# Substitutions in a nanobody against an MTTase N-terminal domain

The target was the MTTase N-terminal domain of tRNA-2-methylthio-N(6)-dimethylallyladenosine synthase from *Aquifex aeolicus*.

Target sequence: KKFFIKTFGCQMNFNDSERIRGLLKTIGYEQTDNWEEADLIILNTCTIREKPDQKVLSHLGEYKKIKEKNPKALIAVAGCLAQRTGWELVKKAPVIDIMFSSFNMHQLPELINQAQA

Starting nanobody, numbered sequentially along the chain: EVQLVESGGGVVQPGGSLRLSCAASGFTFKDYDMSWVRQAPGKGPEWVSNIAGKVMFQMYADSVKGRFTISRDNSKNTLYLQMNSLRPEDTALYYCAKDIPLGKSFDRSSQGTLVTVSS

All structures and binding effects were computed, not measured, and should be read as predictions.

## V55T, Q58L and L102F

In the starting binder, the initial running best, V55 contacted target V90, I96, D97 and I98, Q58 grazed target Q83, N104 and L111, and L102 met target W87. With all three substituted, predicted binding was weaker. The nanobody could not be placed reliably, and no single substitution could be blamed.

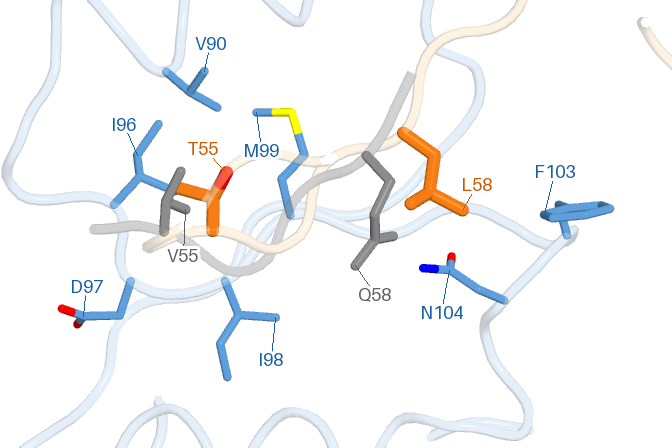
V55T and Q58L near target V90, I96, I98 and N104, with old side chains gray, new ones orange and target residues blue. Throughout, dashed lines are the polar contacts of just the one model drawn; the text goes by what most predictions agree on, which may be fewer bonds.

## D33R

Binder D33 lay against target W87 and formed a salt bridge with target K91. The predicted effect of arginine was negative. No dependable pose emerged, plausibly because an attraction to the lysine had become a repulsion.

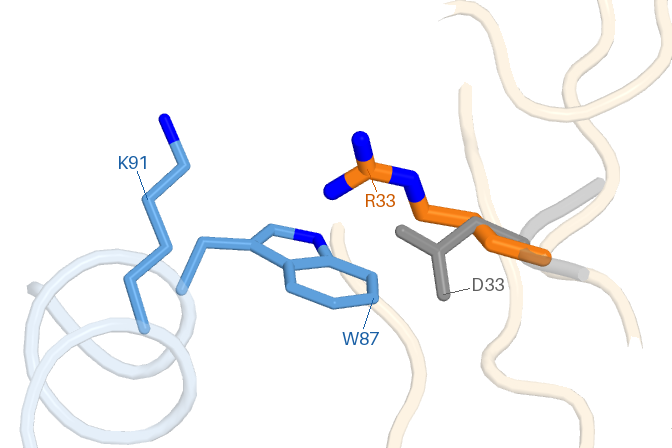
D33R with target W87 and K91.

## V55F

Phenylalanine replaced binder V55, which sat against target V90 and residues 96–98. By the model, this design was less likely to bind. Its placement was uncertain; the ring may have been too large for a site that accommodated valine.

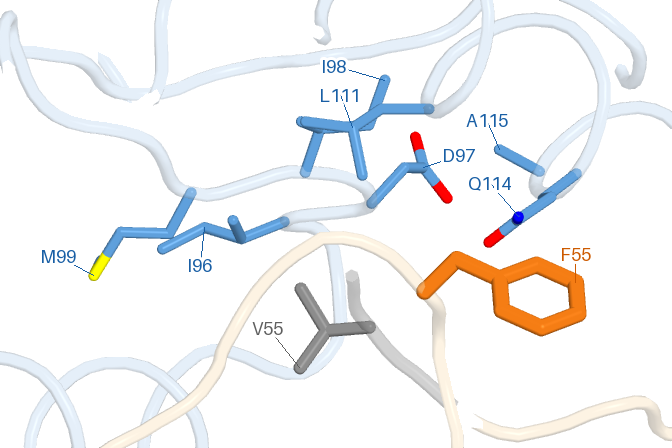
V55F laid onto the earlier design's pose, near target I96, D97, I98 and M99.

## M56G

Binder M56 made backbone hydrogen bonds with target D97 and M99 and contacted I98, L111, Q114 and A115. Glycine gave weaker predicted binding. The pose was unresolved, probably because glycine both vacated the space between the target's strand and helix and loosened the pairing backbone.

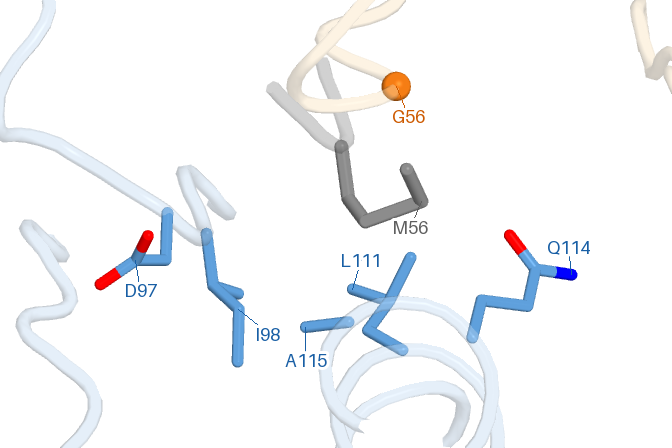
M56G with target D97, I98, L111, Q114 and A115.

## V55H, F57H and L102E

These substitutions altered binder V55, beside target V90 and residues 96–98; F57, against target G86, W87 and M99; and L102, also on W87. Their combined predicted effect was negative. No reliable complex was obtained. Polar groups probably suited this largely hydrophobic surface poorly, although their effects were not separated.

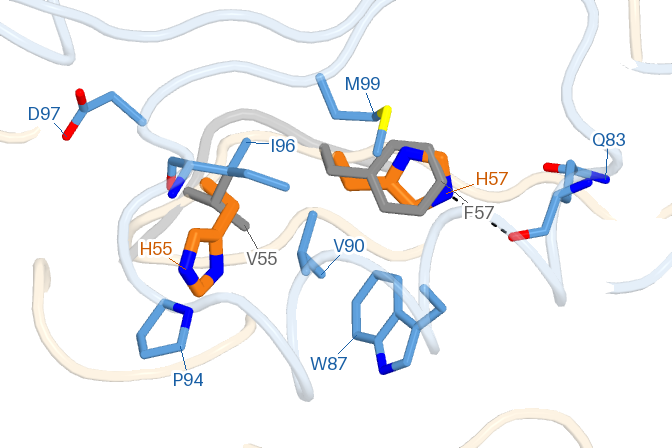
V55H and F57H near target W87, V90, I96 and M99.

## D33I, N50S and A52S

Binder D33, N50 and A52 all touched target W87, and D33 also paired with target K91. Replacing them together made binding less likely in the model. The binder's position was left uncertain. Loss of the salt bridge, altered packing around the tryptophan, or both could have been responsible.

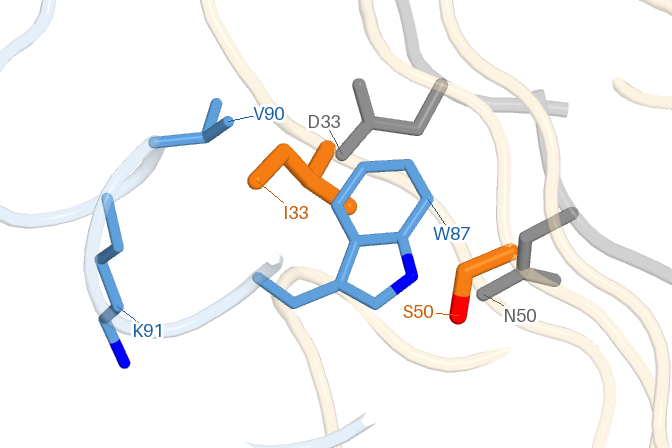
D33I and N50S with target W87, V90 and K91.

## K30R

Binder K30 had no persistent contact with the target. Predicted binding was essentially unchanged with arginine. The new side chain also found no steady partner, consistent with a charge-preserving exchange outside the interface.

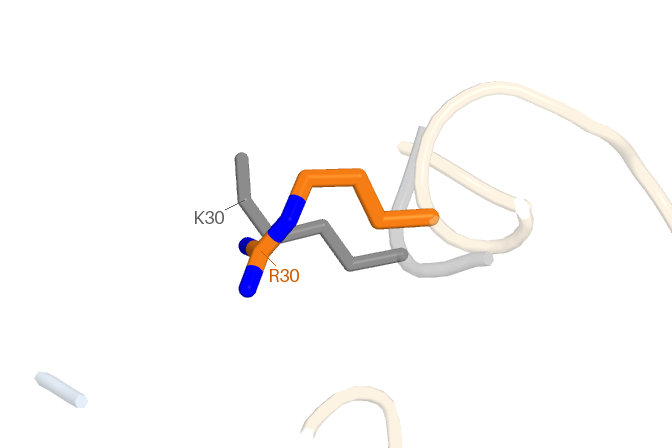
K30R, with no target residue close enough to draw.

## Q58N

Asparagine shortened binder Q58, which only brushed target Q83, N104 and L111. The predicted effect was about neutral. N58 retained a marginal contact with Q83, suggesting that the others mattered little. The starting sequence remained the running best.

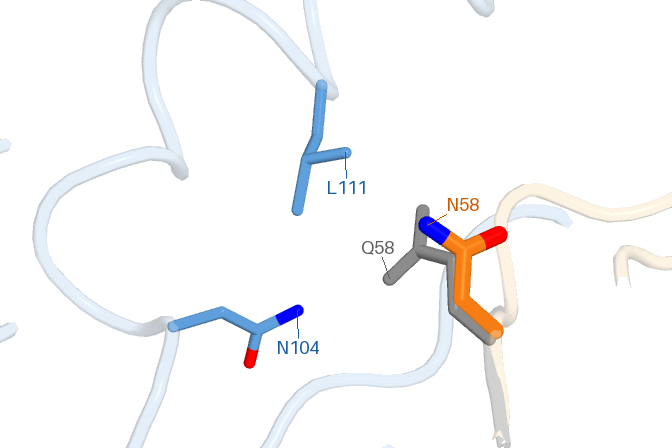
Q58N with target N104 and L111.

## M56I

Isoleucine replaced binder M56, which paired with the target backbone at D97 and M99 and rested against I98, L111, Q114 and A115. Predicted binding was stronger, and this design became the running best. I56 kept the same partners, so contacts alone did not explain the gain. Its less flexible, β-branched side chain may have favored the extended backbone needed for pairing while still filling the hydrophobic site.

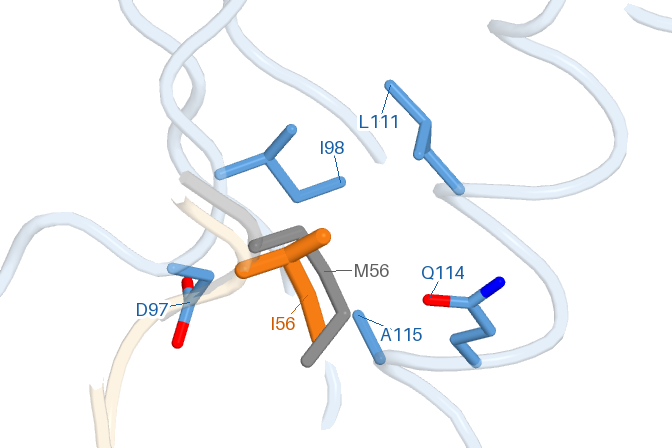
M56I with target D97, I98, L111, Q114 and A115.

## I56R

Binder I56, with its backbone pairing and its contacts around target I98 and L111, was changed to arginine. The predicted effect was negative, and isoleucine was retained. R56 still touched L111, hydrogen-bonded to target Q107 and Q114, and formed a salt bridge with E110. However, the pairing with D97 and M99 disappeared and neighboring contacts shifted, with binder V55 leaving target I98. The new polar bonds apparently did not compensate.

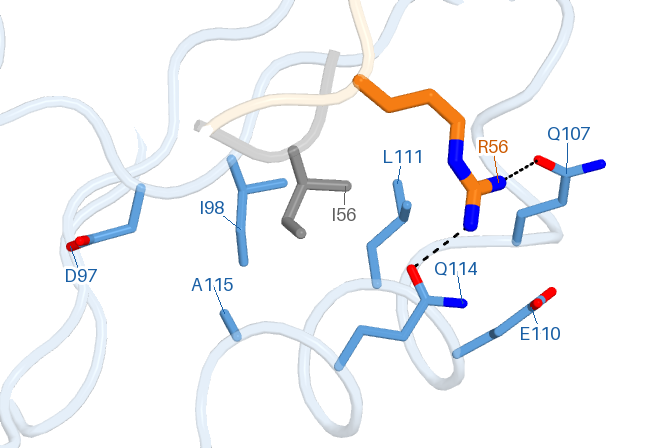
I56R near target I98, Q107, E110, L111 and Q114.

## V55T, F57Y and L102F

In the running best, binder V55 contacted target V90, I96 and I98; F57 contacted target G86, W87 and M99; and L102 contacted target R84 and W87. The substituted design was more likely to bind, by the model, and all three changes were carried forward.

T55 kept valine's partners, added target D97 and hydrogen-bonded to the I96 backbone. Y57 added target V90 and a hydrogen bond to the Q83 backbone, while F102 touched only R84. The added hydroxyls may have satisfied backbone groups without disrupting packing, but no substitution was isolated. V55T and L102F had also appeared in the unfavorable first design, so the accompanying residues at 56–58 evidently mattered.

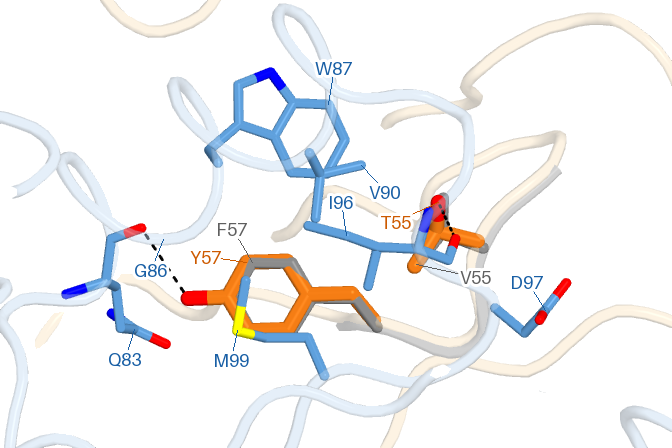
F57Y and V55T near target Q83, W87, V90, I96 and M99.

## I51M

Binder I51 made only glancing contact with target W87. Methionine left predicted binding about the same and was not adopted. M51 grazed target Q114. Elsewhere, binder K65 reached target F103 and binder F102 reached Q83 and W87, while binder A52 lost W87. These shifts seemed to bring no net benefit.

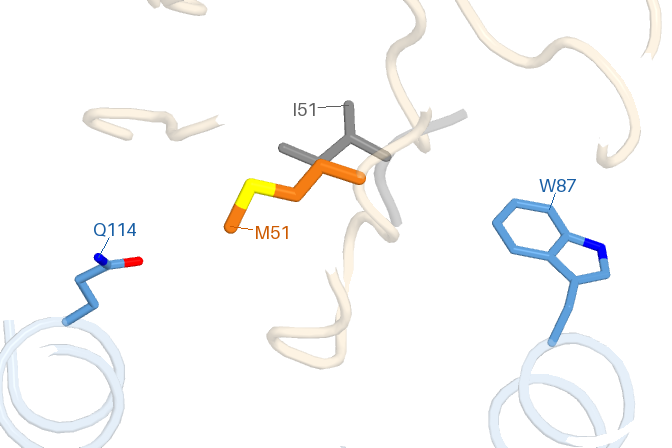
I51M with target W87 and Q114.

## I51V

The same binder isoleucine, at the fringe of target W87, was shortened to valine. Predicted binding weakened. V51 had no lasting target contact, and binder F102 gained Q83 and W87, so the contacts offered little explanation. Since methionine was tolerated, the smaller valine may have supported the nanobody's own packing less well.

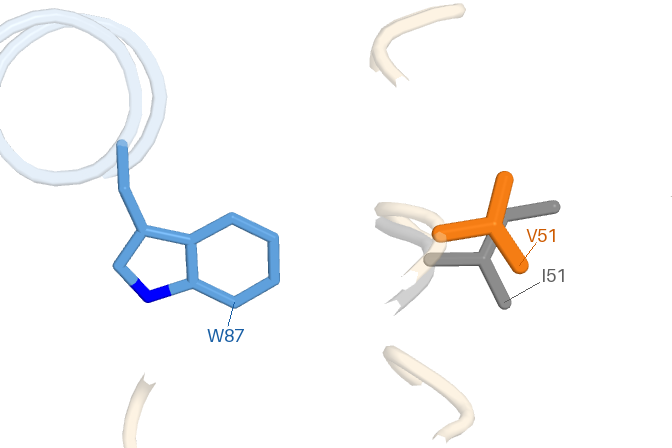
I51V with target W87.

## N50D, I51V and F102V

Before substitution, binder N50 rested on target W87, I51 skimmed it, and F102 met target R84. The predicted effect was strongly negative. D50 and V51 kept similar contacts, V102 touched W87 instead of R84, and binder T55 lost target D97. I51V was already unfavorable alone; a charge beside the tryptophan or the loss of an aromatic ring against the arginine may have added to the cost.

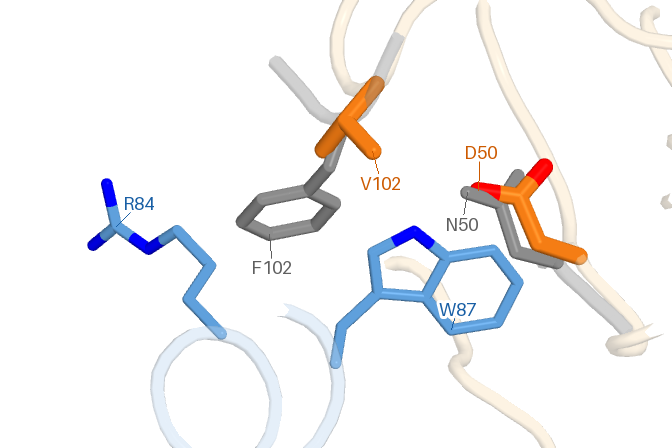
F102V and N50D with target R84 and W87.

## T55R

Binder T55 nestled against target V90 and residues 96–98, hydrogen-bonding to the I96 backbone. With arginine, the design was far less likely to bind, by the model. No convincing pose was found. As with phenylalanine, the side chain was probably too large for the site.

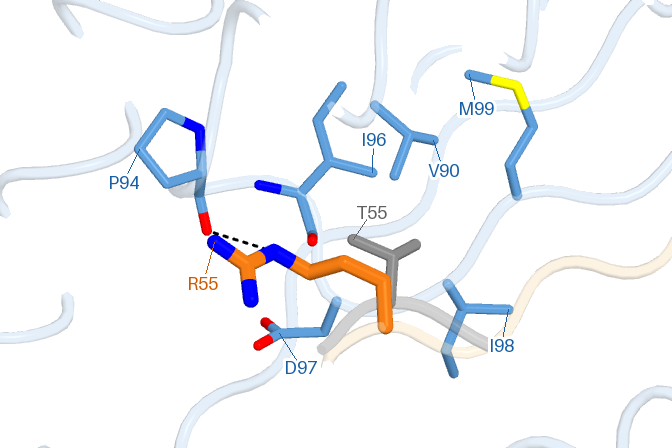
T55R near target V90, P94, I96, D97 and I98.

## M59V

Valine replaced binder M59, which lay against target Q83 and W87. The predicted effect was positive, and the substitution was kept. V59 held both contacts. Binder D33 gained packing against target K91 and binder F102 added Q83 and W87, while binder T55 lost D97. A compact, strand-favoring residue may have let the binder settle around the target helix, although the same F102 contacts had appeared earlier without benefit.

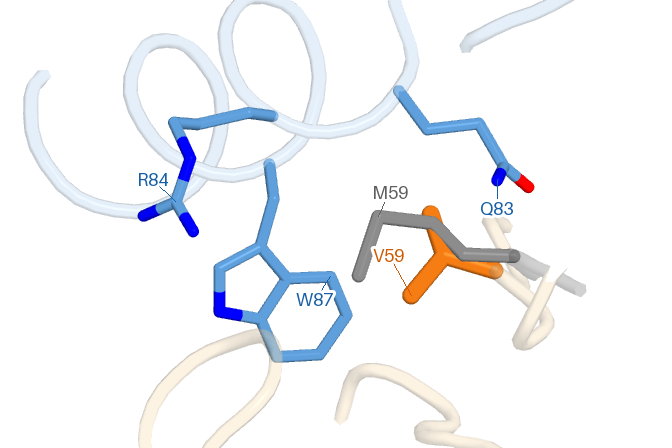
M59V with target Q83, R84 and W87.

## V55T, M56I, F57Y, M59V and L102F together

The best design overall carried these five substitutions. Its predicted binding was far stronger than that of the start, and its interface was modeled with confidence.

Final sequence: EVQLVESGGGVVQPGGSLRLSCAASGFTFKDYDMSWVRQAPGKGPEWVSNIAGKTIYQVYADSVKGRFTISRDNSKNTLYLQMNSLRPEDTALYYCAKDIPFGKSFDRSSQGTLVTVSS

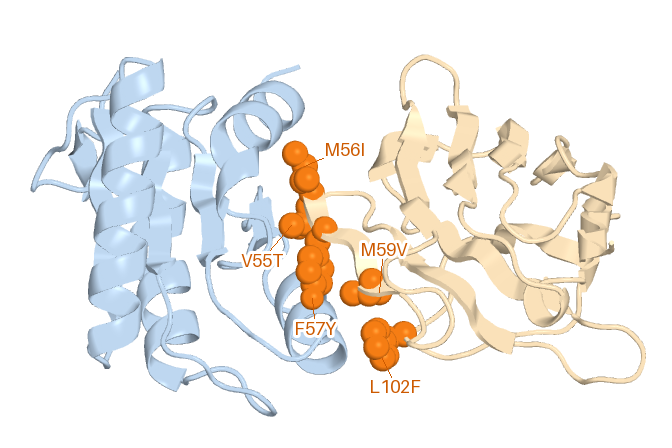
The whole final complex, with the target pale blue, the binder pale orange and side chains that differ from the start as orange spheres.

The predictions favored a binder that engaged two adjoining target surfaces. Along target residues 96–99, they favored a small side chain at binder position 55, such as threonine, and a hydrophobic one at 56, preferably isoleucine, that preserved backbone pairing while reaching target L111 and A115.

Around the helix bearing target W87, the favored binder had D33 paired with target K91, small neutral residues at 50 and 52, aromatic rings at 57 and 102, and valine at 59. The backbone of binder Y60 hydrogen-bonded to target Q83. Binder Y57 no longer did so in the final model, which suggested that packing was its more dependable role.

The predictions argued against bulky residues at binder position 55, glycine or arginine at 56, charge reversal at 33 and shortening of I51. Less certainly, because the evidence came from combined substitutions, they also disfavored new charges beside target W87.